# A nanobody against formate dehydrogenase subunit delta

A loop tryptophan, next to a phenylalanine and near two helical methionines, marks this site on formate dehydrogenase subunit delta from Spongiibacteraceae.

Target sequence: MTNVTTNTLDSAEHLVRMANSIAENLRHGASSDSDAAQQVAHHLRRFWAGSMKTQLKQYVLAGGQGLSDVARQAIDLIG

Starting nanobody: EVQLVESGGGVVQPGGSLRLSCVASRIIDSLGVVAWYRQTPGNQRDWLATIFIDGMTFYADSVKGRFTVSRDNAKNTVYLQMNSLRPEDTALYYCRDYDRDYWGQGTLVTVSS

Modelled complex:
Amino acid sequence: MTNVTTNTLDSAEHLVRMANSIAENLRHGASSDSDAAQQVAHHLRRFWAGSMKTQLKQYVLAGGQGLSDVARQAIDLIG
Amino acid sequence: EVQLVESGGGVVQPGGSLRLSCVASRIIDSLGVVAWYRQTPGNQRDWLATIFIDGMTFYADSVKGRFTVSRDNAKNTVYLQMNSLRPEDTALYYCRDYDRDYWGQGTLVTVSS
Repeated sequence: MTNVTTNTLDSAEHLVRMANSIAENLRHGASSDSDAAQQVAHHLRRFWAGSMKTQLKQYVLAGGQGLSDVARQAIDLIG
Repeated sequence: EVQLVESGGGVVQPGGSLRLSCVASRIIDSLGVVAWYRQTPGNQRDWLATIFIDGMTFYADSVKGRFTVSRDNAKNTVYLQMNSLRPEDTALYYCRDYDRDYWGQGTLVTVSS
């Protein structure tokens, strides 16, 4: 087994960083964490590639370390 | 077969600048979400920057403030402007299109003192 196959953190680190950044930006303009999460989910559905969303979902299933509450809620919303 | 083509690499002195280009080989294949990576021999590819189709951008800490990713959708091209280059930036530079899971063949950047 290669380290790339068993170390999903390296392949997902930039996705986590980007998701958290979007969540932080959208939270400042939102009325609640739930409203922010819906806006982040909308951004993920519209602009993120399918492979990126799959990697994020797999990352959450593996524990989701480092994801903000809003970002994690948004990833749960995209299904 | 659709591929991405990187260009703009070369040899430059420390403190110098280069602009890399990433184009889809066929005009009908619009670039999607594009990221730049770099790789030295024996190491995995390091993510540098990502640009979305709406122009939103993200950077790795190692290059933030020195590198700028941009896109020209009319030309189906993504650019990486690299400023304040350091010997540590010496690598083979790749672009990746996440929508089609394509990679380019790479363009070599050498920063030599």

All structures and substitution effects here come from prediction, not measurement. Numbering runs sequentially along each chain, without an antibody scheme. Each round alters the template, the best nanobody so far, which stays unchanged unless a variant is adopted.

## The aromatic residues of CDR2 and CDR3

What follows from changing Phe58 to Ala and Tyr98 to Arg? Predicted binding is much weaker, with no reliable pose. In the template, CDR2's Phe58 covers target Met18, Ser21 and Ile22. CDR3's Tyr98 hydrogen-bonds to target His14, rests on target Met52 and bonds through its backbone to target Ser51. Losing either ring could matter.

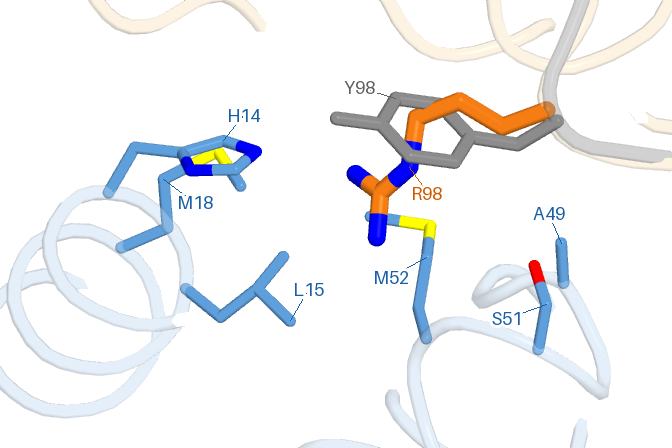
Tyr98 to Arg, laid onto the earlier pose near target His14 and Met52, with the old side chain gray, the new orange and target residues blue. Each close-up shows one of several predicted models, with close polar atoms joined by dashes; a bond that most other predictions lack is treated as absent in the text.

How does Tyr98 to Phe fare? It is predicted to be very damaging, and the pose becomes uncertain. Phenylalanine keeps the ring and lacks only the hydroxyl, suggesting that the hydrogen bond to target His14 is important.

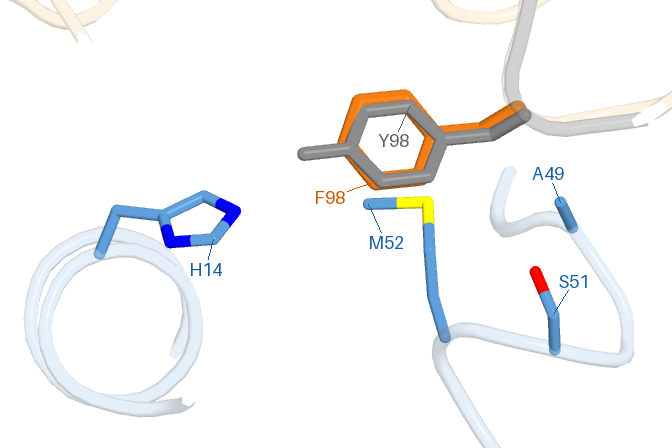
Tyr98 to Phe beside target His14, Ser51 and Met52.

What about Phe52 to Asn with Tyr98 to Phe? The pair gives far weaker predicted binding and no dependable pose. CDR2's Phe52 normally nestles among target Met18, Phe47, Trp48 and Met52. Small, polar asparagine seems ill suited there, but Phe98 alone already causes a large loss.

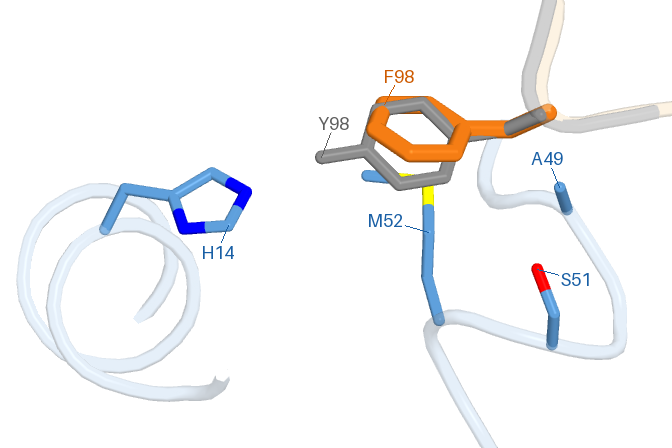
Tyr98 to Phe, laid onto the earlier pose near target His14 and Met52.

What happens with Phe52 to Met and Tyr98 to Trp? Predicted binding is weaker, and no convincing pose emerges. Both replacements can pack against nonpolar groups, but methionine lacks a flat ring, and tryptophan places its hydrogen-bond donor differently from tyrosine. Either could be responsible.

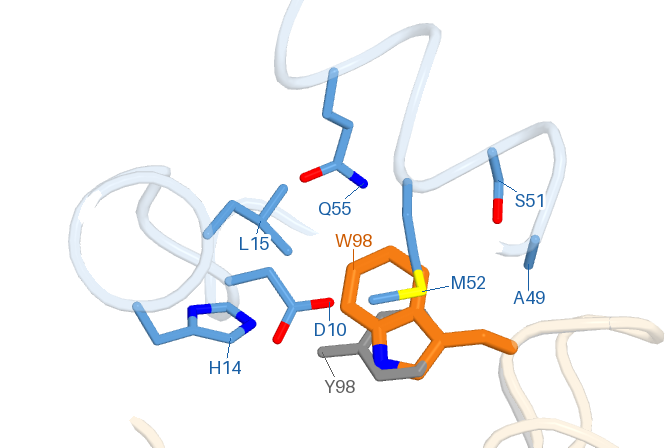
Tyr98 to Trp near target His14, Leu15 and Met52.

And Phe52 to Met with Phe58 to Val? This combination is predicted to be damaging, leaving the placement unresolved. Both rings that flank target Met18 are gone while Tyr98 remains, so hydrophobic character alone appears insufficient for this CDR2 pair.

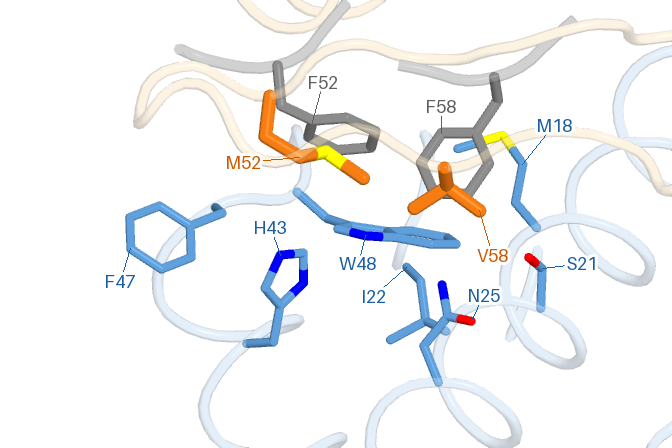
Phe52 to Met and Phe58 to Val near target Met18, Ile22, Phe47 and Trp48.

What does Tyr98 to Arg do alone? Predicted binding is far weaker, without a trustworthy pose. Arginine can donate hydrogen bonds, but its flexible, charged side chain probably cannot reproduce tyrosine's fit between target His14 and Met52.

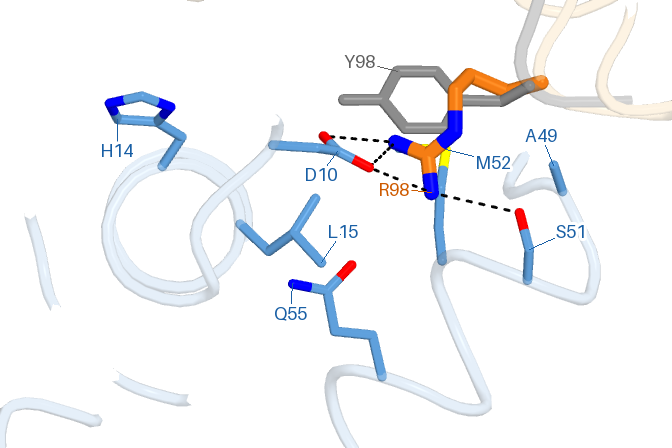
Tyr98 to Arg near target Asp10, His14 and Met52.

How do Tyr59 to Ser and Tyr98 to Glu compare? They weaken predicted binding. The pose shifts, and Glu98 keeps the contacts with target Ser51 and Met52 but loses the bond to target His14, a plausible cause. CDR2 position 59 only grazes target Arg17 with either side chain.

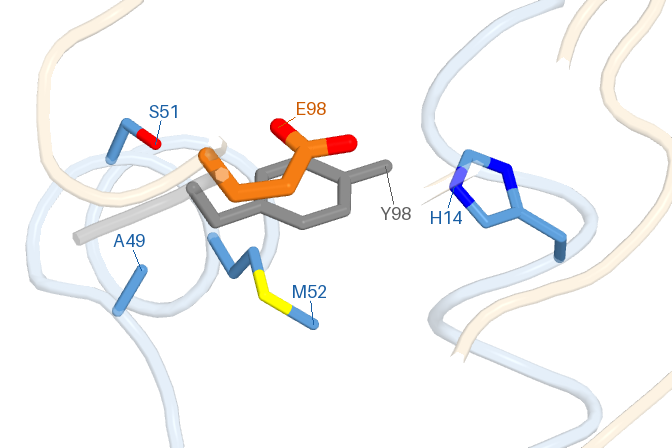
Tyr98 to Glu beside target His14, Ser51 and Met52.

## Around the target's Phe47 and Met52

What is the effect of Val33 to Pro? The substitution is predicted to be advantageous and becomes the template. This CDR1 position still lies against target Met52, while binder Phe52 gains a contact with target His43. Proline restricts the backbone and may help seat the neighboring CDR2.

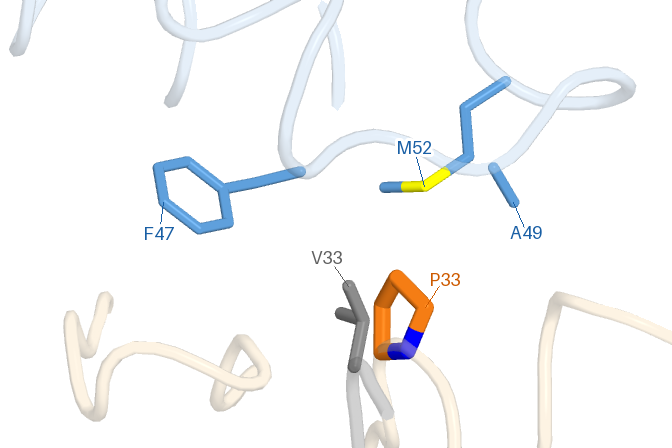
Val33 to Pro near target Phe47, Ala49 and Met52.

What comes of Phe52 to Met with Asp99 to Arg? Predicted binding becomes much weaker. The binder's new methionine keeps target Phe47, Trp48 and Met52 but loses target Met18 and His43. In CDR3, Arg99 gives up aspartate's glancing contact with target Ala49. As the pose shifts, binder Met56 leaves target Ile22 and framework Asp61 loses its salt bridge to target Arg17. Neither substitution can be singled out.

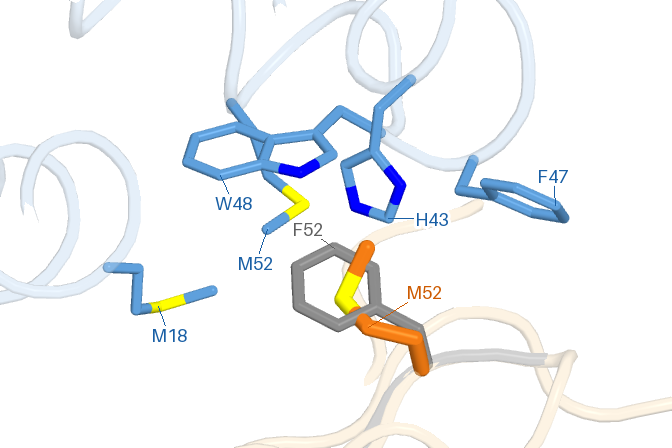
Phe52 to Met among target Met18, His43, Phe47, Trp48 and Met52.

What if Pro33 to Val accompanies Arg100 to Asn? Together they are predicted to be damaging. Val33 still meets target Met52, but binder Phe52 loses target His43, although binder Asp99 now leans on target Ala49. CDR3 position 100 makes no lasting contact either way, so losing proline is the likelier cause.

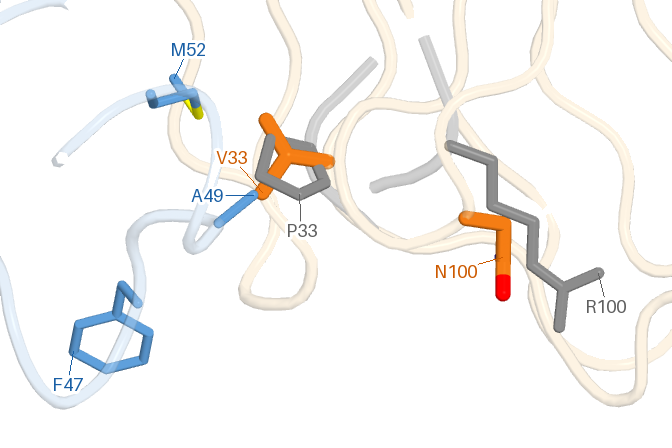
Pro33 to Val and Arg100 to Asn, with target Phe47, Ala49 and Met52.

## The margins of the interface

How does the nanobody respond to Leu31 to Asp and Val34 to Ile? Predicted binding is stronger, and both join the template. Neither CDR1 position consistently touches the target before or after, so contacts do not explain the gain.

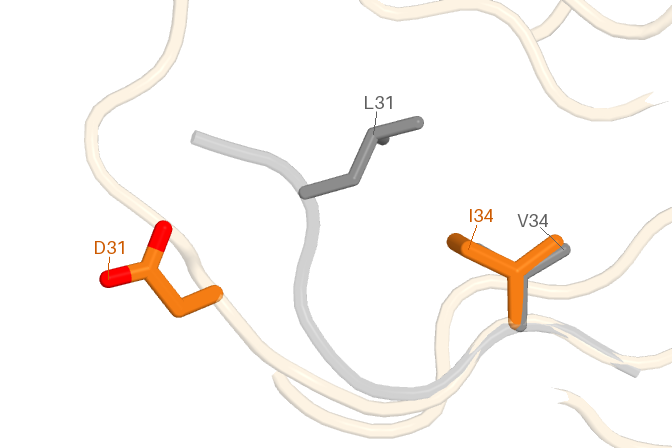
Leu31 to Asp and Val34 to Ile, with the old binder laid onto the new pose and no target residue close enough to draw.

What about Ile53 to Ser with Asp101 to Val? The pair is predicted to be advantageous and is carried forward. In CDR2, the smaller Ser53 merely brushes target Phe47, where isoleucine packed, while CDR3 position 101 still has no stable contact. Binder Tyr98 now also packs against target His14. That added contact may help, but cannot be assigned to either substitution.

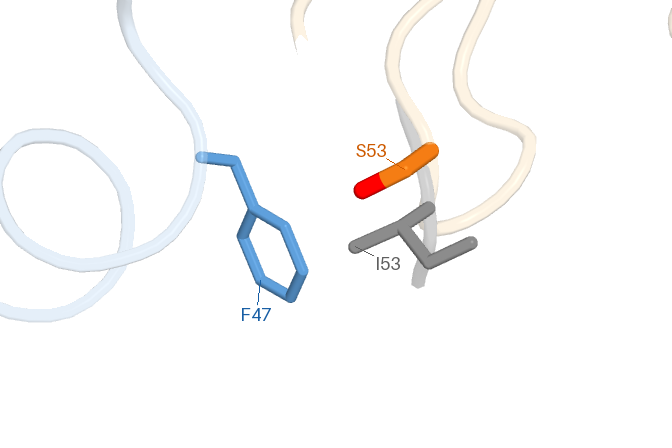
Ile53 to Ser beside target Phe47.

Does Tyr59 to Asp make a difference? It is predicted to be tolerated, with essentially no change, and is not adopted. Despite its negative charge, aspartate only skims target Arg17, as tyrosine did. This suggests that the earlier loss with Ser59 and Glu98 came mainly from position 98.

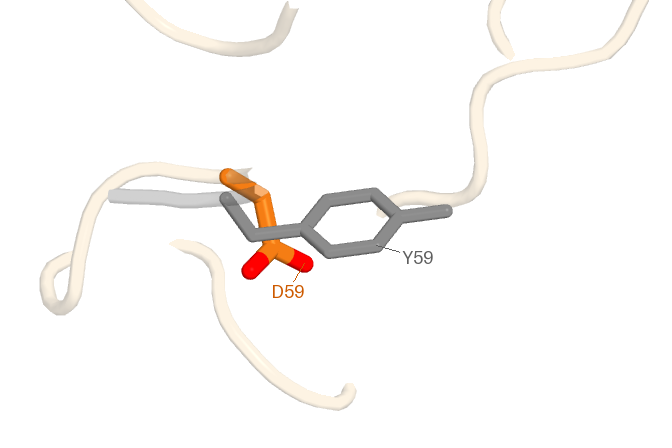
Tyr59 to Asp, with no target residue close enough to draw.

## Along the target's His43 to Met52 stretch

What results from Asp54 to Arg and Asp99 to Ser? Predicted binding is far weaker, and no pose is reliable. In the current template, CDR2's Asp54 hydrogen-bonds to target His43 and rests on target Phe47, while Asp99 bonds to the backbone of target Ser51. Arginine reverses the charge and serine has less reach, so both bonds may be at risk.

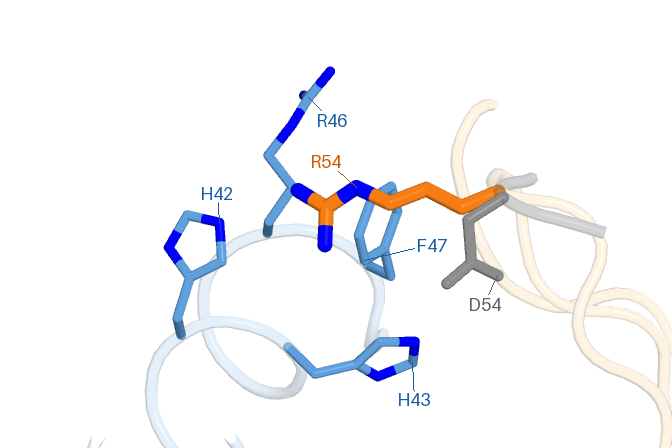
Asp54 to Arg, laid onto the earlier pose near target His43, Arg46 and Phe47.

How do Pro33 to Gln and Tyr102 to Gly fare? They are predicted to be highly damaging. Gln33 keeps proline's contacts with target Ala49 and Met52 and even adds a hydrogen bond to that alanine's backbone. CDR3 position 102 has no steady partner in either form. The contacts leave the loss unexplained, though both substitutions could loosen their loops.

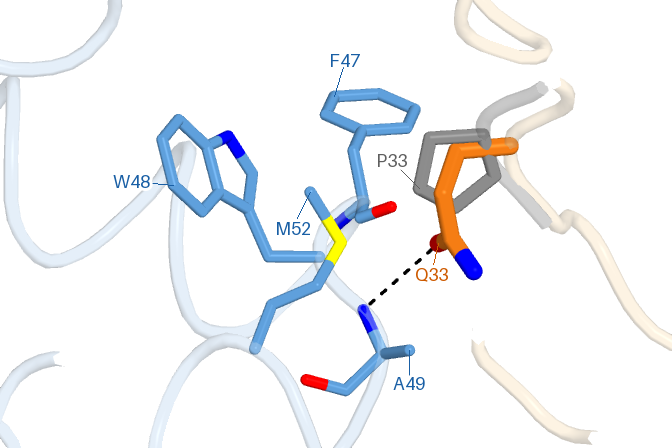
Pro33 to Gln near target Trp48, Ala49 and Met52.

What does Gly32 to Leu change? Predicted binding stays about level, and the template keeps glycine. Neither residue at this CDR1 position holds a contact with the target, so the added bulk apparently finds nothing to grip.

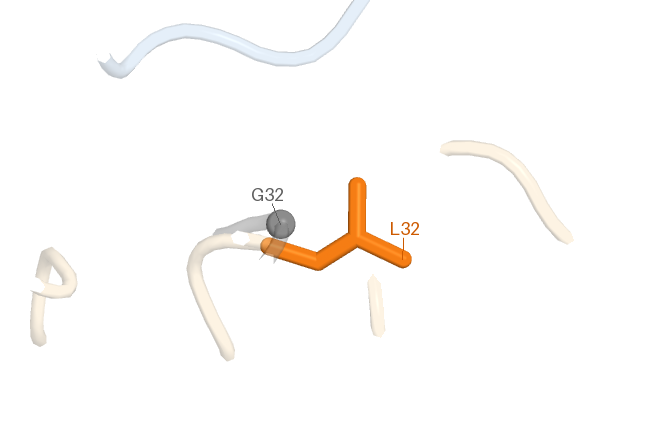
Gly32 to Leu, with no target residue close enough to draw.

What happens with Pro33 to Val and Ile34 to Val? Predicted binding is much weaker. Val33 retains target Met52 but loses target Ala49, and position 34 still has no regular contact. The result fits a preference for proline, though losing Ile34 may contribute.

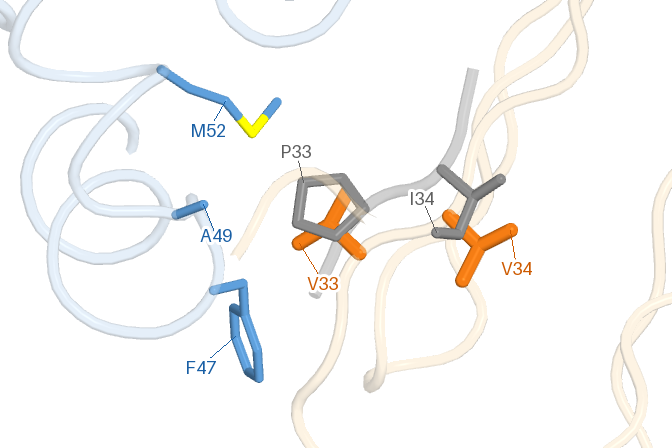
Pro33 to Val and Ile34 to Val, with target Phe47, Ala49 and Met52.

## The whole interface

The best design carries Leu31 to Asp, Val33 to Pro, Val34 to Ile, Ile53 to Ser and Asp101 to Val. Its interface is modelled confidently, and its predicted binding is far stronger than the starting nanobody's.

Final nanobody: EVQLVESGGGVVQPGGSLRLSCVASRIIDSDGPIAWYRQTPGNQRDWLATIFSDGMTFYADSVKGRFTVSRDNAKNTVYLQMNSLRPEDTALYYCRDYDRVYWGQGTLVTVSS

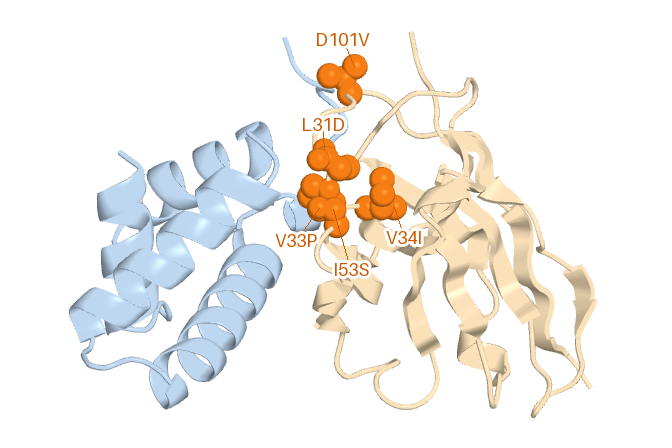
The final complex, with the target pale blue, the binder pale orange and side chains that differ from the start as orange spheres.

The predictions favor tyrosine at binder position 98, hydrogen-bonding to target His14 and packing on target Met52, and compact proline at 33 against target Ala49 and Met52. Single substitutions support both choices.

Paired substitutions favor keeping binder Phe52 in the target's aromatic and methionine cluster, Phe58 over target Met18 and Ile22, and aspartates at 54 and 99 for target His43 and the Ser51 backbone. Binder Trp47, Thr50 and Met56 add packing, and Asp61 pairs with target Arg17, though none is varied here.

Binder positions 32 and 59 appear permissive. The changes to avoid, by these predictions, are replacing Tyr98 (even with phenylalanine), giving up Pro33 and, less certainly, removing the two CDR2 phenylalanines or the hydrogen-bonding aspartates.